# Designing a nanobody against a tetratricopeptide repeat protein

The target is a tetratricopeptide repeat protein: MRYERAHGGTEEYYSHGTPAERWERAQLFFGAREYTAAARVLAGLVEETPEQTGPRLLLARAYYHSAQLRRAETELRIIVERDPVEHYARLMLGRTLERQGRHTEAGPHLRIASALTGDFPQD

The starting nanobody, numbered sequentially along its chain: EVQLVESGGGLVQPGRSLTLSCAASGFTFSDYFMGWYRQAPGKQRELVAAIGNGITLYADSVKGRFTISRDNAKNSIYLQMNSLRPEDTALYYCAAIGGYYNDDTYWGQGTQVTVSS

In silico complex, binder last:
């Protein structure tokens, strides 16, 4: 099946296709650094299947890279609440808080992420 | 070592066609999304077309004129460019695009396409 991106359109354009097709489309948008487009597709997927961590994590990363930091934080906190040892979500939460200037709040998350992987956070 | 080698660029008149090819090596080709980007002088590099396992994307400016395809057996992607316009003039890059598990993007050196009277 072949898709063409219509334009920066309505939610209907970003919700077209089966969940599997939309998941692949979101990954393709994300990899192409079209983060706002990826986020629009992923938001619909997360709403339809809220228990799935994969789409939610990619959504948070798309929000992070498109500077939608409060939205990224919201999704990351949901992941971390469900799986406190999910080190990548923990790291991203810390980085998201840092970009918002909330360094005191970010510190514990970054230290936990570092402990889970054996690495120290950058800068 | 990852290598992406583009070919098929050239000078063509408006309305004509070109096919770009990209041969890839040094990674598991079928695991990556692939794409064509272009950069005109003084502009940012922009996505032209991308291809995953069952999905293609196209920039609005090329829809209906360009077709991306991939051949996993040959570790290659292609861009068929029809009805070329002067505004398609750019350096065209092949890219291996990471997915959910891998954010890395690998780039070729580019092949020049010039559309001029």
């Amino acid at each position: 099946m072949r898709y063409e991106r219509a334009h920066g359109g309505t939610e209907e354009y970003y919700s077209h296709g089966t969940p599997a097709e939309r998941w692949e489309r979101a990954q393709l948008f994300f990899g192409a650094r079209e983060y706002t487009a990826a986020a629009r597709v992923l938001a619909g997927l997360v709403e339809e299947t809220p228990e799935q961590t994969g789409p939610r994590l990619l959504l948070a990363r798309a929000y992070y890279h498109s500077a939608q930091l409060r939205r990224a934080e919201t999704e990351l906190r949901i992941i971390v609440e469900r799986d406190p040892v999910e080190h990548y979500a923990r790291l991203m939460l810390g980085r998201t808080l840092e970009r918002q200037g909330r360094h005191t709040e970010a510190g514990p998350h970054l230290r936990i992420a570092s402990a889970l992987t054996g690495d120290f956070p950058q800068d | 070592e990852v290598q992406l080698v583009e070919s098929g660029g050239g000078l063509v008149q408006p309305g004509r066609s070109l096919t770009l090819s990209c041969a890839a090596s040094g990674f598991t080709f079928s695991d990556y999304f692939m794409g064509w980007y272009r950069q005109a002088p003084g502009k940012q590099r922009e996505l032209v077309a991308a291809i995953g396992n069952g999905i293609t994307l196209y920039a609005d400016s090329v829809k209906g004129r360009f077709t991306i395809s991939r051949d996993n057996a040959k570790n290659s992607i292609y861009l068929q460019m029809n009805s070329l316009r002067p505004e398609d003039t750019a350096l065209y890059y092949c890219a291996a695009i990471g997915g959910y598990y891998n954010d890395d993007t690998y780039w070729g050196q580019g092949t020049q396409v010039t559309v001029s009277s």

All structures and outcomes here are computed predictions, so real binding may differ.

1. The first swap is p.Ala59Leu in the binder's CDR2, and by the model it makes binding far more likely. The starting nanobody has no reliable placement on the target, whereas this variant settles into one. Leucine offers more hydrophobic surface than alanine, but it makes no consistent contact here, so the contacts do not explain the gain. The Leu59 variant becomes the working design.

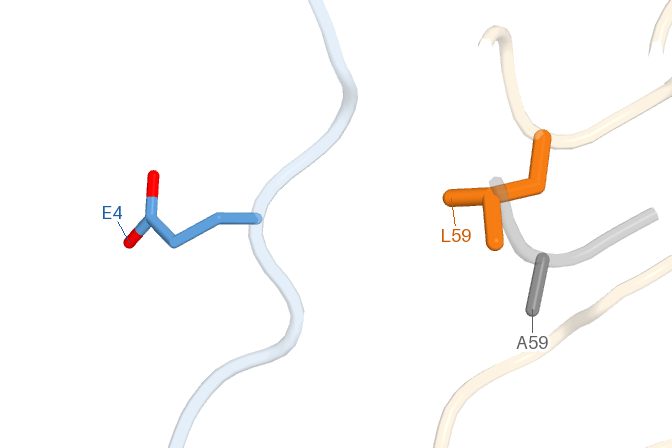
The p.Ala59Leu swap near target Glu4, with the old side chain in gray, the new one in orange and the target in blue. In every panel, a dashed line is a polar contact in that particular model; a bond that most other predictions lack is treated as absent in the text.

2. Pairing p.Phe33Thr in CDR1 with p.Leu57Asn in CDR2 leaves the nanobody far less likely to bind, by the model. In the working design, Phe33 rests against the target's Glu24, Gln27 and Leu28, while binder Leu57 meets target Tyr13, Arg25, Leu28 and Phe29. The variant has no dependable pose. Threonine may be too short to reach its partners, or asparagine may fit poorly, but this step cannot separate the two.

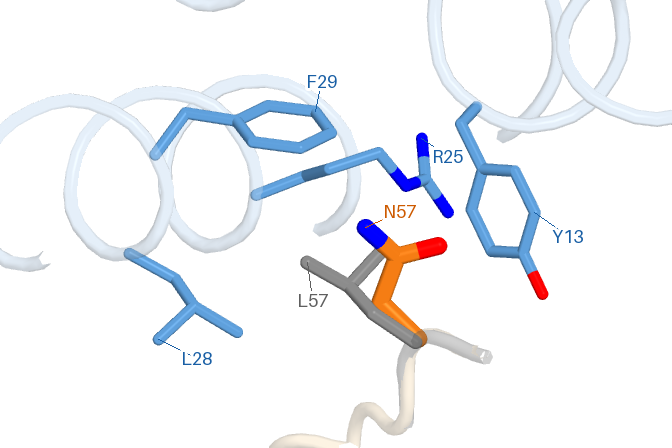
The p.Leu57Asn swap, laid onto the earlier pose, with target Tyr13, Arg25, Leu28 and Phe29.

3. This step combines p.Tyr58Leu and p.Leu59Phe in CDR2 with p.Tyr100Phe in CDR3, and the model finds binding less likely. Some contacts appear: Leu58 grazes target Tyr3, Phe59 lies against target Met1 and Tyr3, and binder Leu47 reaches target Ala32. However, where Tyr100 nestles against the target's Trp23, Gln27 and Leu58, Phe100 only brushes Gln27. That loss may outweigh the gains, and none of the swaps is kept.

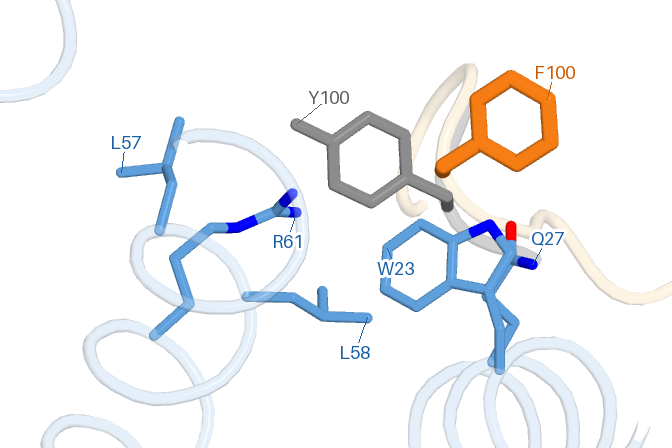
The p.Tyr100Phe swap with target Trp23, Gln27, Leu57, Leu58 and Arg61.

4. With p.Ala50Ile and p.Ile55Asn in CDR2, plus p.Tyr100Asp, predicted binding is far less likely. Before the swaps, Ala50 sits against target Leu28, Ile55 spans target Glu21, Glu24, Arg25 and Leu28, and Tyr100 covers the patch around target Trp23. Afterward, the model cannot place the nanobody with confidence. Crowding at 50, polarity at 55 and a charge replacing the ring at 100 are all plausible causes.

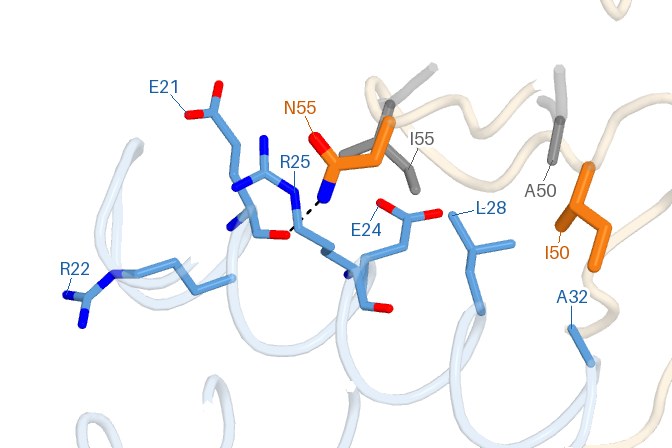
The p.Ile55Asn and p.Ala50Ile swaps with target Glu21, Glu24, Arg25, Leu28 and Ala32.

5. The CDR3 swaps p.Gly99Pro and p.Tyr100Trp together make the design far less likely to bind, by the model. Gly99 only skims target Gln27, while Tyr100 has more to lose against target Trp23, Gln27 and Leu58. No reliable pose survives the change. Tryptophan's larger ring may not fit the space tyrosine uses, although proline restricts the backbone at the same time. The working design stays as it is.

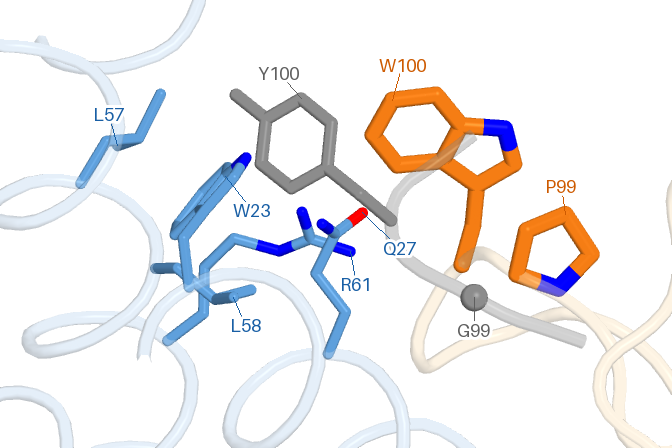
The p.Tyr100Trp and p.Gly99Pro swaps, laid onto the earlier pose, with target Trp23, Gln27, Leu58 and Arg61.

6. Next come p.Ala50Phe, p.Leu57Val and, in CDR3, p.Ile97Met, which the model judges far less likely to bind. All the original side chains lean on target Leu28, and Ile97 also meets target Gly31 and Ala32. The replacements are still hydrophobic, yet the variant finds no settled position, which suggests that shape matters. A phenyl ring in alanine's place could crowd Leu28, though that swap is not tested alone.

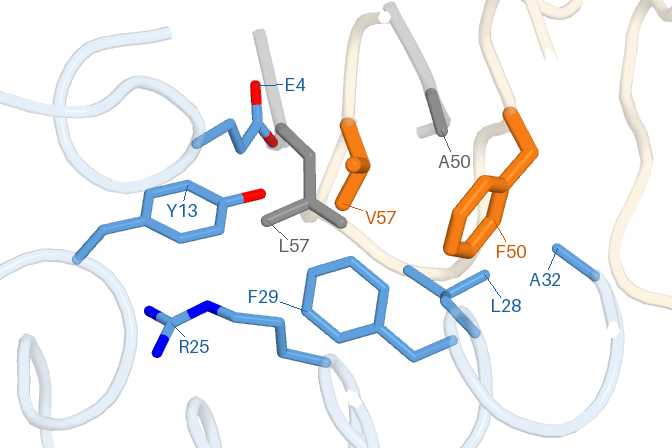
The p.Leu57Val and p.Ala50Phe swaps with target Tyr13, Arg25, Leu28, Phe29 and Ala32.

7. Combining p.Gly54Arg in CDR2 with p.Gly99Pro makes binding more likely, by the model. The binder's Gly54 offers only a backbone hydrogen bond to target Glu24. Arg54 keeps that bond, adds a salt bridge to Glu24 and lies along target Ala20, Glu21 and Glu24. Pro99 skims target Gln27 as glycine does, and binder Tyr100 gains contact with target Phe30. A positive charge beside an acidic stretch of helix is an appealing explanation, but the credit belongs to the pair. Both enter the working design.

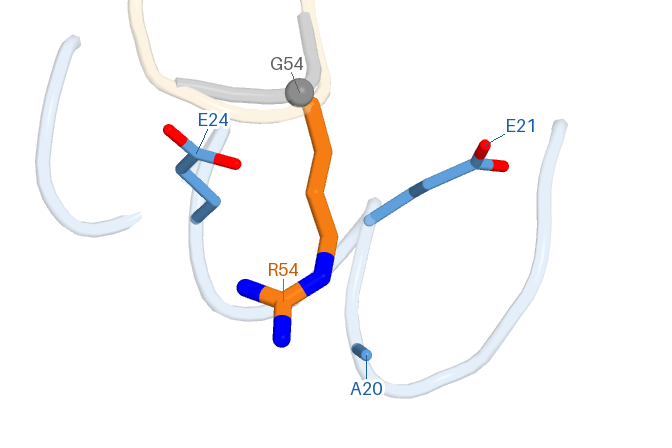
The p.Gly54Arg swap with target Ala20, Glu21 and Glu24.

8. On its own, p.Ile55Val gives a nanobody that the model considers less likely to bind. Valine, a carbon shorter, still meets target Glu21, Glu24 and Arg25 and adds a backbone hydrogen bond to Glu24. It no longer reaches target Leu28, however, and binder Arg54 loses target Ala20. In this pose, the lost packing seems to cost more than the bond returns, so Ile55 stays.

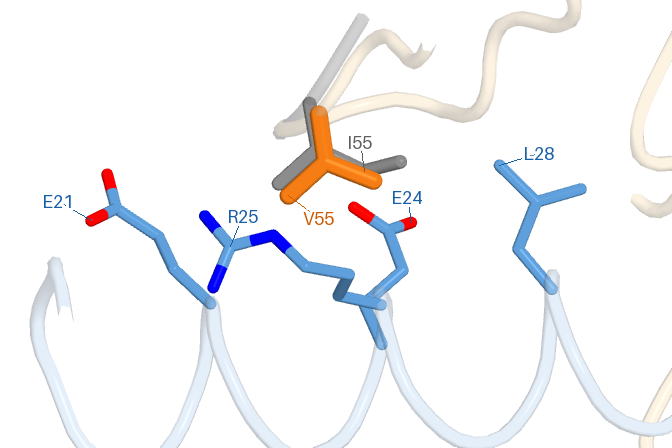
The p.Ile55Val swap with target Glu21, Glu24, Arg25 and Leu28.

9. Here p.Ile55Phe joins the CDR3 swaps p.Asp103Gln and p.Thr105Asp, and binding becomes far less likely in the model. Ile55 fits closely against the target helix, whereas Asp103 and Thr105 only graze target Arg33, with Thr105 also near target Gly31. The variant cannot be placed reliably. A bulky ring at the snugger site is a reasonable suspect, but the relocated negative charge could also contribute.

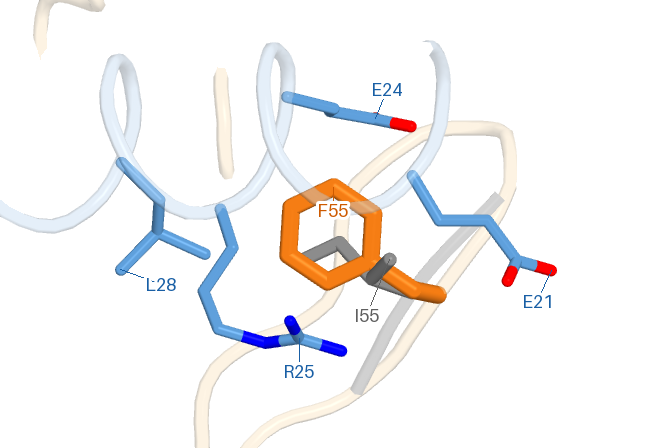
The p.Ile55Phe swap, laid onto the earlier pose, with target Glu21, Glu24, Arg25 and Leu28.

10. The lone swap p.Leu57Ser leaves the design about as likely to bind, by the model. Binder Leu57 rests on target Tyr13, Leu28 and Phe29, while the small, polar serine makes only faint contact with Leu28 and Phe29. This hydrophobic packing is apparently dispensable, hinting that the accompanying swaps matter more in steps 2 and 6. The working design keeps leucine.

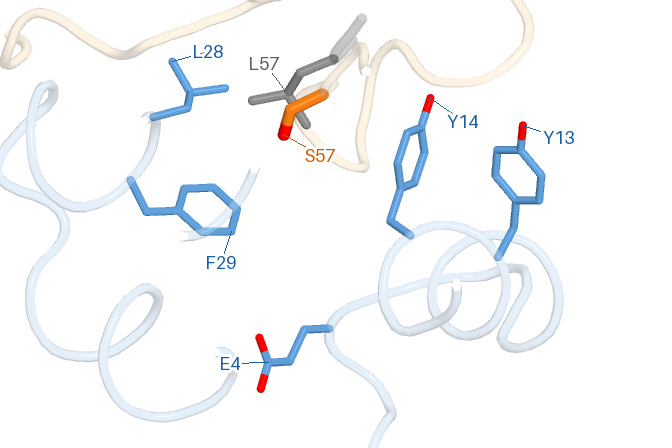
The p.Leu57Ser swap with target Glu4, Tyr13, Tyr14, Leu28 and Phe29.

11. The swaps p.Arg54Gly and p.Leu59Ala restore starting residues, and the model rates the result far less likely to bind. They remove the arginine that pairs with target Glu24 and the leucine that lightly touches target Met1, Arg2 and Tyr3, and the pose becomes uncertain. Only Pro99 now distinguishes this variant from the start, so proline alone appears insufficient to settle the complex.

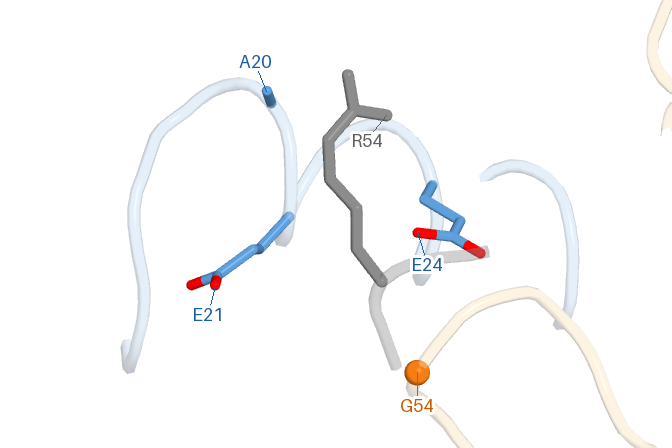
The p.Arg54Gly swap with target Ala20, Glu21 and Glu24.

12. With p.Ile55Arg alone, the nanobody is far less likely to bind, by the model. Ile55 touches target Glu21 and Glu24, which might seem to invite a positive charge, but it also touches target Arg25 and Leu28. The arginine variant has no convincing placement. The site probably favors a compact hydrophobic group against the carbon portions of those side chains, and Arg25 may repel an incoming arginine.

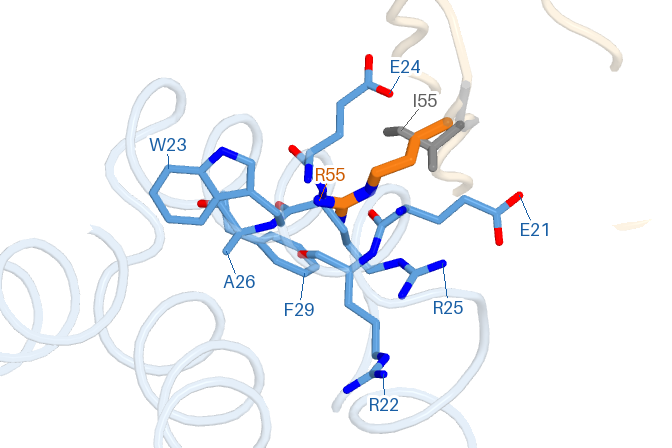
The p.Ile55Arg swap, laid onto the earlier pose, with target Glu21, Glu24, Arg25 and their neighbors.

13. This step brings p.Asp31Tyr in CDR1, p.Arg54Gly in CDR2 and p.Gly98Phe in CDR3, and predicted binding is far less likely. Binder Asp31 has no steady partner, and Gly98 just brushes target Gly31, while Arg54 supplies packing and the salt bridge to target Glu24. The variant loses its defined pose. Removing arginine may be responsible, or a ring at 98 may lack room. All are discarded.

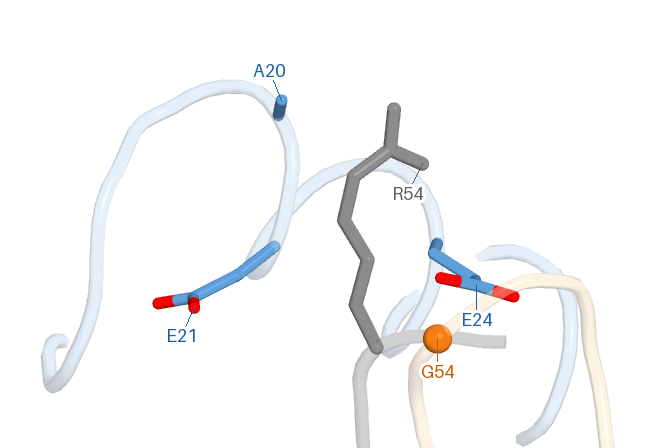
The p.Arg54Gly swap beside target Ala20, Glu21 and Glu24.

14. After p.Phe33Gln and the CDR2 swap p.Asn53Glu, the modelled likelihood of binding is about unchanged. Gln33 retains target Gln27 and Leu28 but gives up Glu24. Glu53 preserves the backbone bond to target Glu24 while bringing a like charge close to it. Elsewhere, binder Tyr37 and Ile55 gain hydrogen bonds and Leu47 meets target Ala32, while Ile97 loses target Gly31 and Ala32 and Tyr100 loses target Gln27. These changes may cancel, and position 33 evidently can do without a ring. Neither swap is kept.

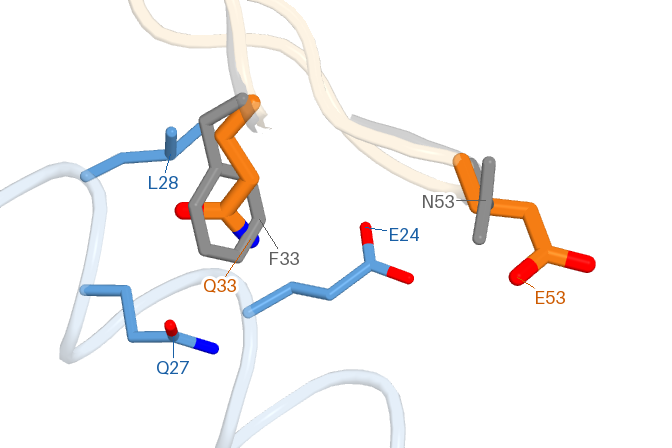
The p.Phe33Gln and p.Asn53Glu swaps, with the old binder laid onto the new pose, beside target Glu24, Gln27 and Leu28.

15. Together, p.Ile55Gly, p.Leu59Ala and p.Tyr100Asp make binding far less likely, by the model. Glycine removes the side chain lying along the helix around target Glu24, and alanine shortens the one near the target's N terminus. Aspartate replaces a tyrosine that meets target Trp23, Gln27, Phe30 and Leu58 and makes a backbone bond to Arg61. No trustworthy pose remains, plausibly because so much hydrophobic surface disappears at once.

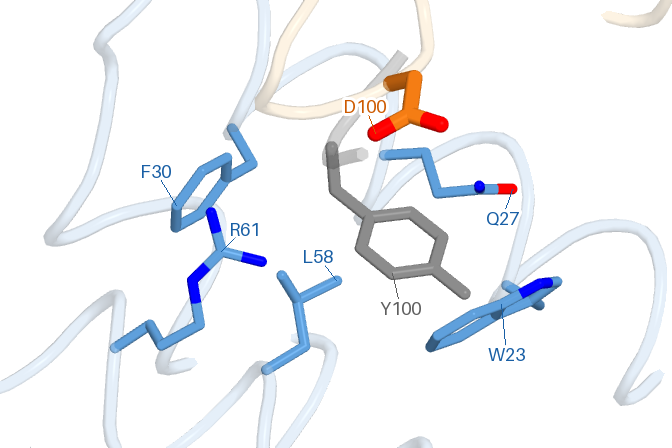
The p.Tyr100Asp swap with target Trp23, Gln27, Phe30, Leu58 and Arg61.

16. A design carrying p.Phe33Asn, p.Ile55Val and the CDR3 swap p.Asn102Ser is far more likely to bind, by the model. Asn33 trades phenylalanine's broader packing for a hydrogen bond to target Gln27 while still touching Leu28. Ser102 makes a backbone bond to target Arg61, where Asn102 has no steady partner. The pose shifts, and Val55 keeps all of isoleucine's partners, including the Leu28 it misses in step 8, and adds a backbone bond to target Glu24. Binder Tyr37 bonds to the backbone of target Gly31, and binder Leu47 and Leu57 reach target Ala32 and Glu4, respectively. Meanwhile, Ile97 leaves target Gly31 and Ala32, and Tyr100 leaves target Gln27. Valine's value seems to depend on its surroundings, and no single swap can claim the gain. All join the working design.

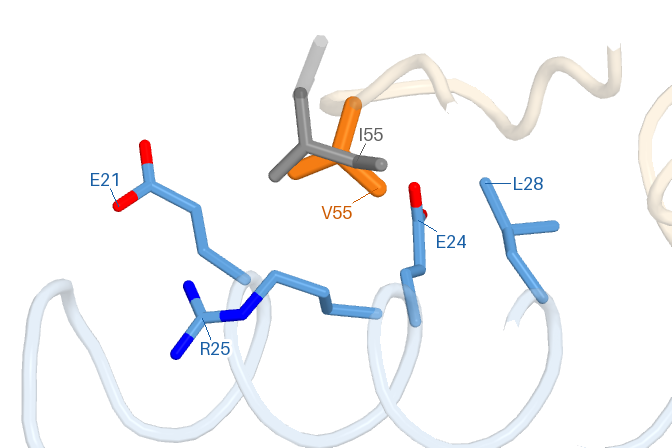
The p.Ile55Val swap beside target Glu21, Glu24, Arg25 and Leu28.

17. With p.Asn33Ser, p.Tyr58Phe and p.Leu59Ile, the model finds binding far less likely. Ser33 loses the hydrogen bond to target Gln27 and only grazes Gln27 and Leu28. Phe58 keeps just Tyr3 from tyrosine's light contacts with target Arg2, Tyr3 and Glu4. Ile59 merely brushes target Arg2, where leucine rests on Arg2 and Tyr3. Although Ile97 regains target Gly31, binder Leu47 and Asp60 lose hydrogen bonds to target Tyr3 and Arg5, and binder Leu57 loses target Glu4. These modest swaps appear to loosen the hold on both the helix and the N terminus, and they are dropped.

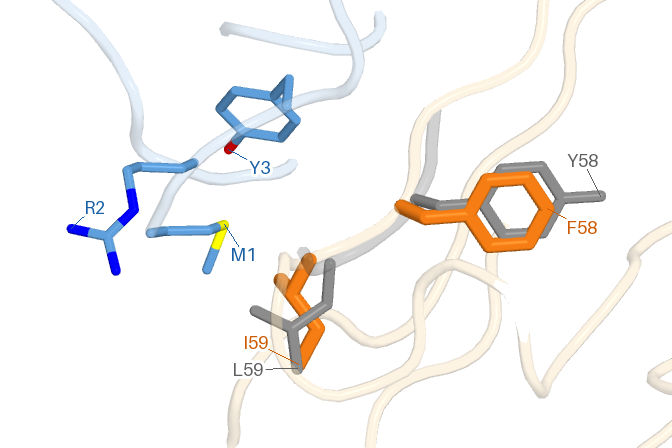
The p.Leu59Ile and p.Tyr58Phe swaps with target Met1, Arg2 and Tyr3.

The best design overall comes from step 16 and is far more likely to bind than the start, by the model. It carries p.Phe33Asn, p.Gly54Arg, p.Ile55Val, p.Ala59Leu, p.Gly99Pro and p.Asn102Ser, and its interface is confidently predicted.

Its sequence: EVQLVESGGGLVQPGRSLTLSCAASGFTFSDYNMGWYRQAPGKQRELVAAIGNRVTLYLDSVKGRFTISRDNAKNSIYLQMNSLRPEDTALYYCAAIGPYYSDDTYWGQGTQVTVSS

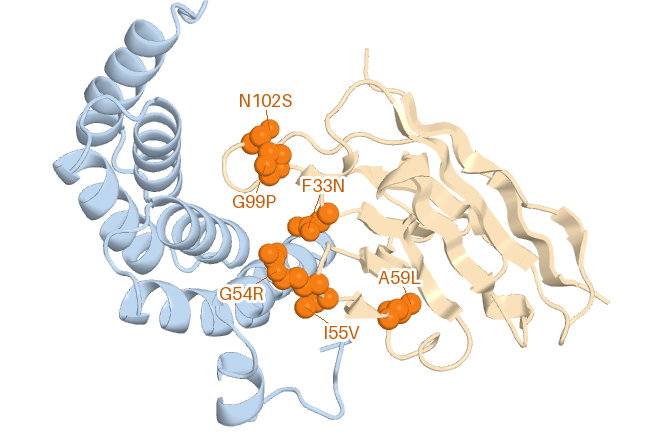
The whole final complex, with the target in pale blue, the binder in pale orange and side chains that differ from the start as orange spheres.

So what does this target want from a binder? Along its helix from Ala20 to Ala32, the predictions favor an arginine at binder position 54 to pair with target Glu24, a compact branched hydrophobic residue at 55, and a small alanine at 50 against target Leu28. Binder position 33 seems to need enough reach to engage target Gln27 and Leu28, whether through an amide or a ring. Position 57 is more forgiving and accepts serine.

At the target's N terminus, the predictions favor binder Leu59, the only improvement isolated by a single swap. The framework helps there, with Glu46 forming a salt bridge to target Arg2, and Leu47 and Asp60 adding hydrogen bonds. In CDR3, the favored arrangement sets Tyr100 against target Trp23, Gly54, Leu57 and Leu58. Binder residues 99, 100 and 102 make backbone bonds to target Arg61, and Asp103 pairs with target Arg61 and Arg95.

The predictions argue most directly against arginine at binder position 55 and alanine at 59. They also disfavor bulk at 50, a ring, glycine or asparagine at 55, serine or threonine at 33, and every tested replacement of Tyr100, although that evidence comes from swaps made in combination.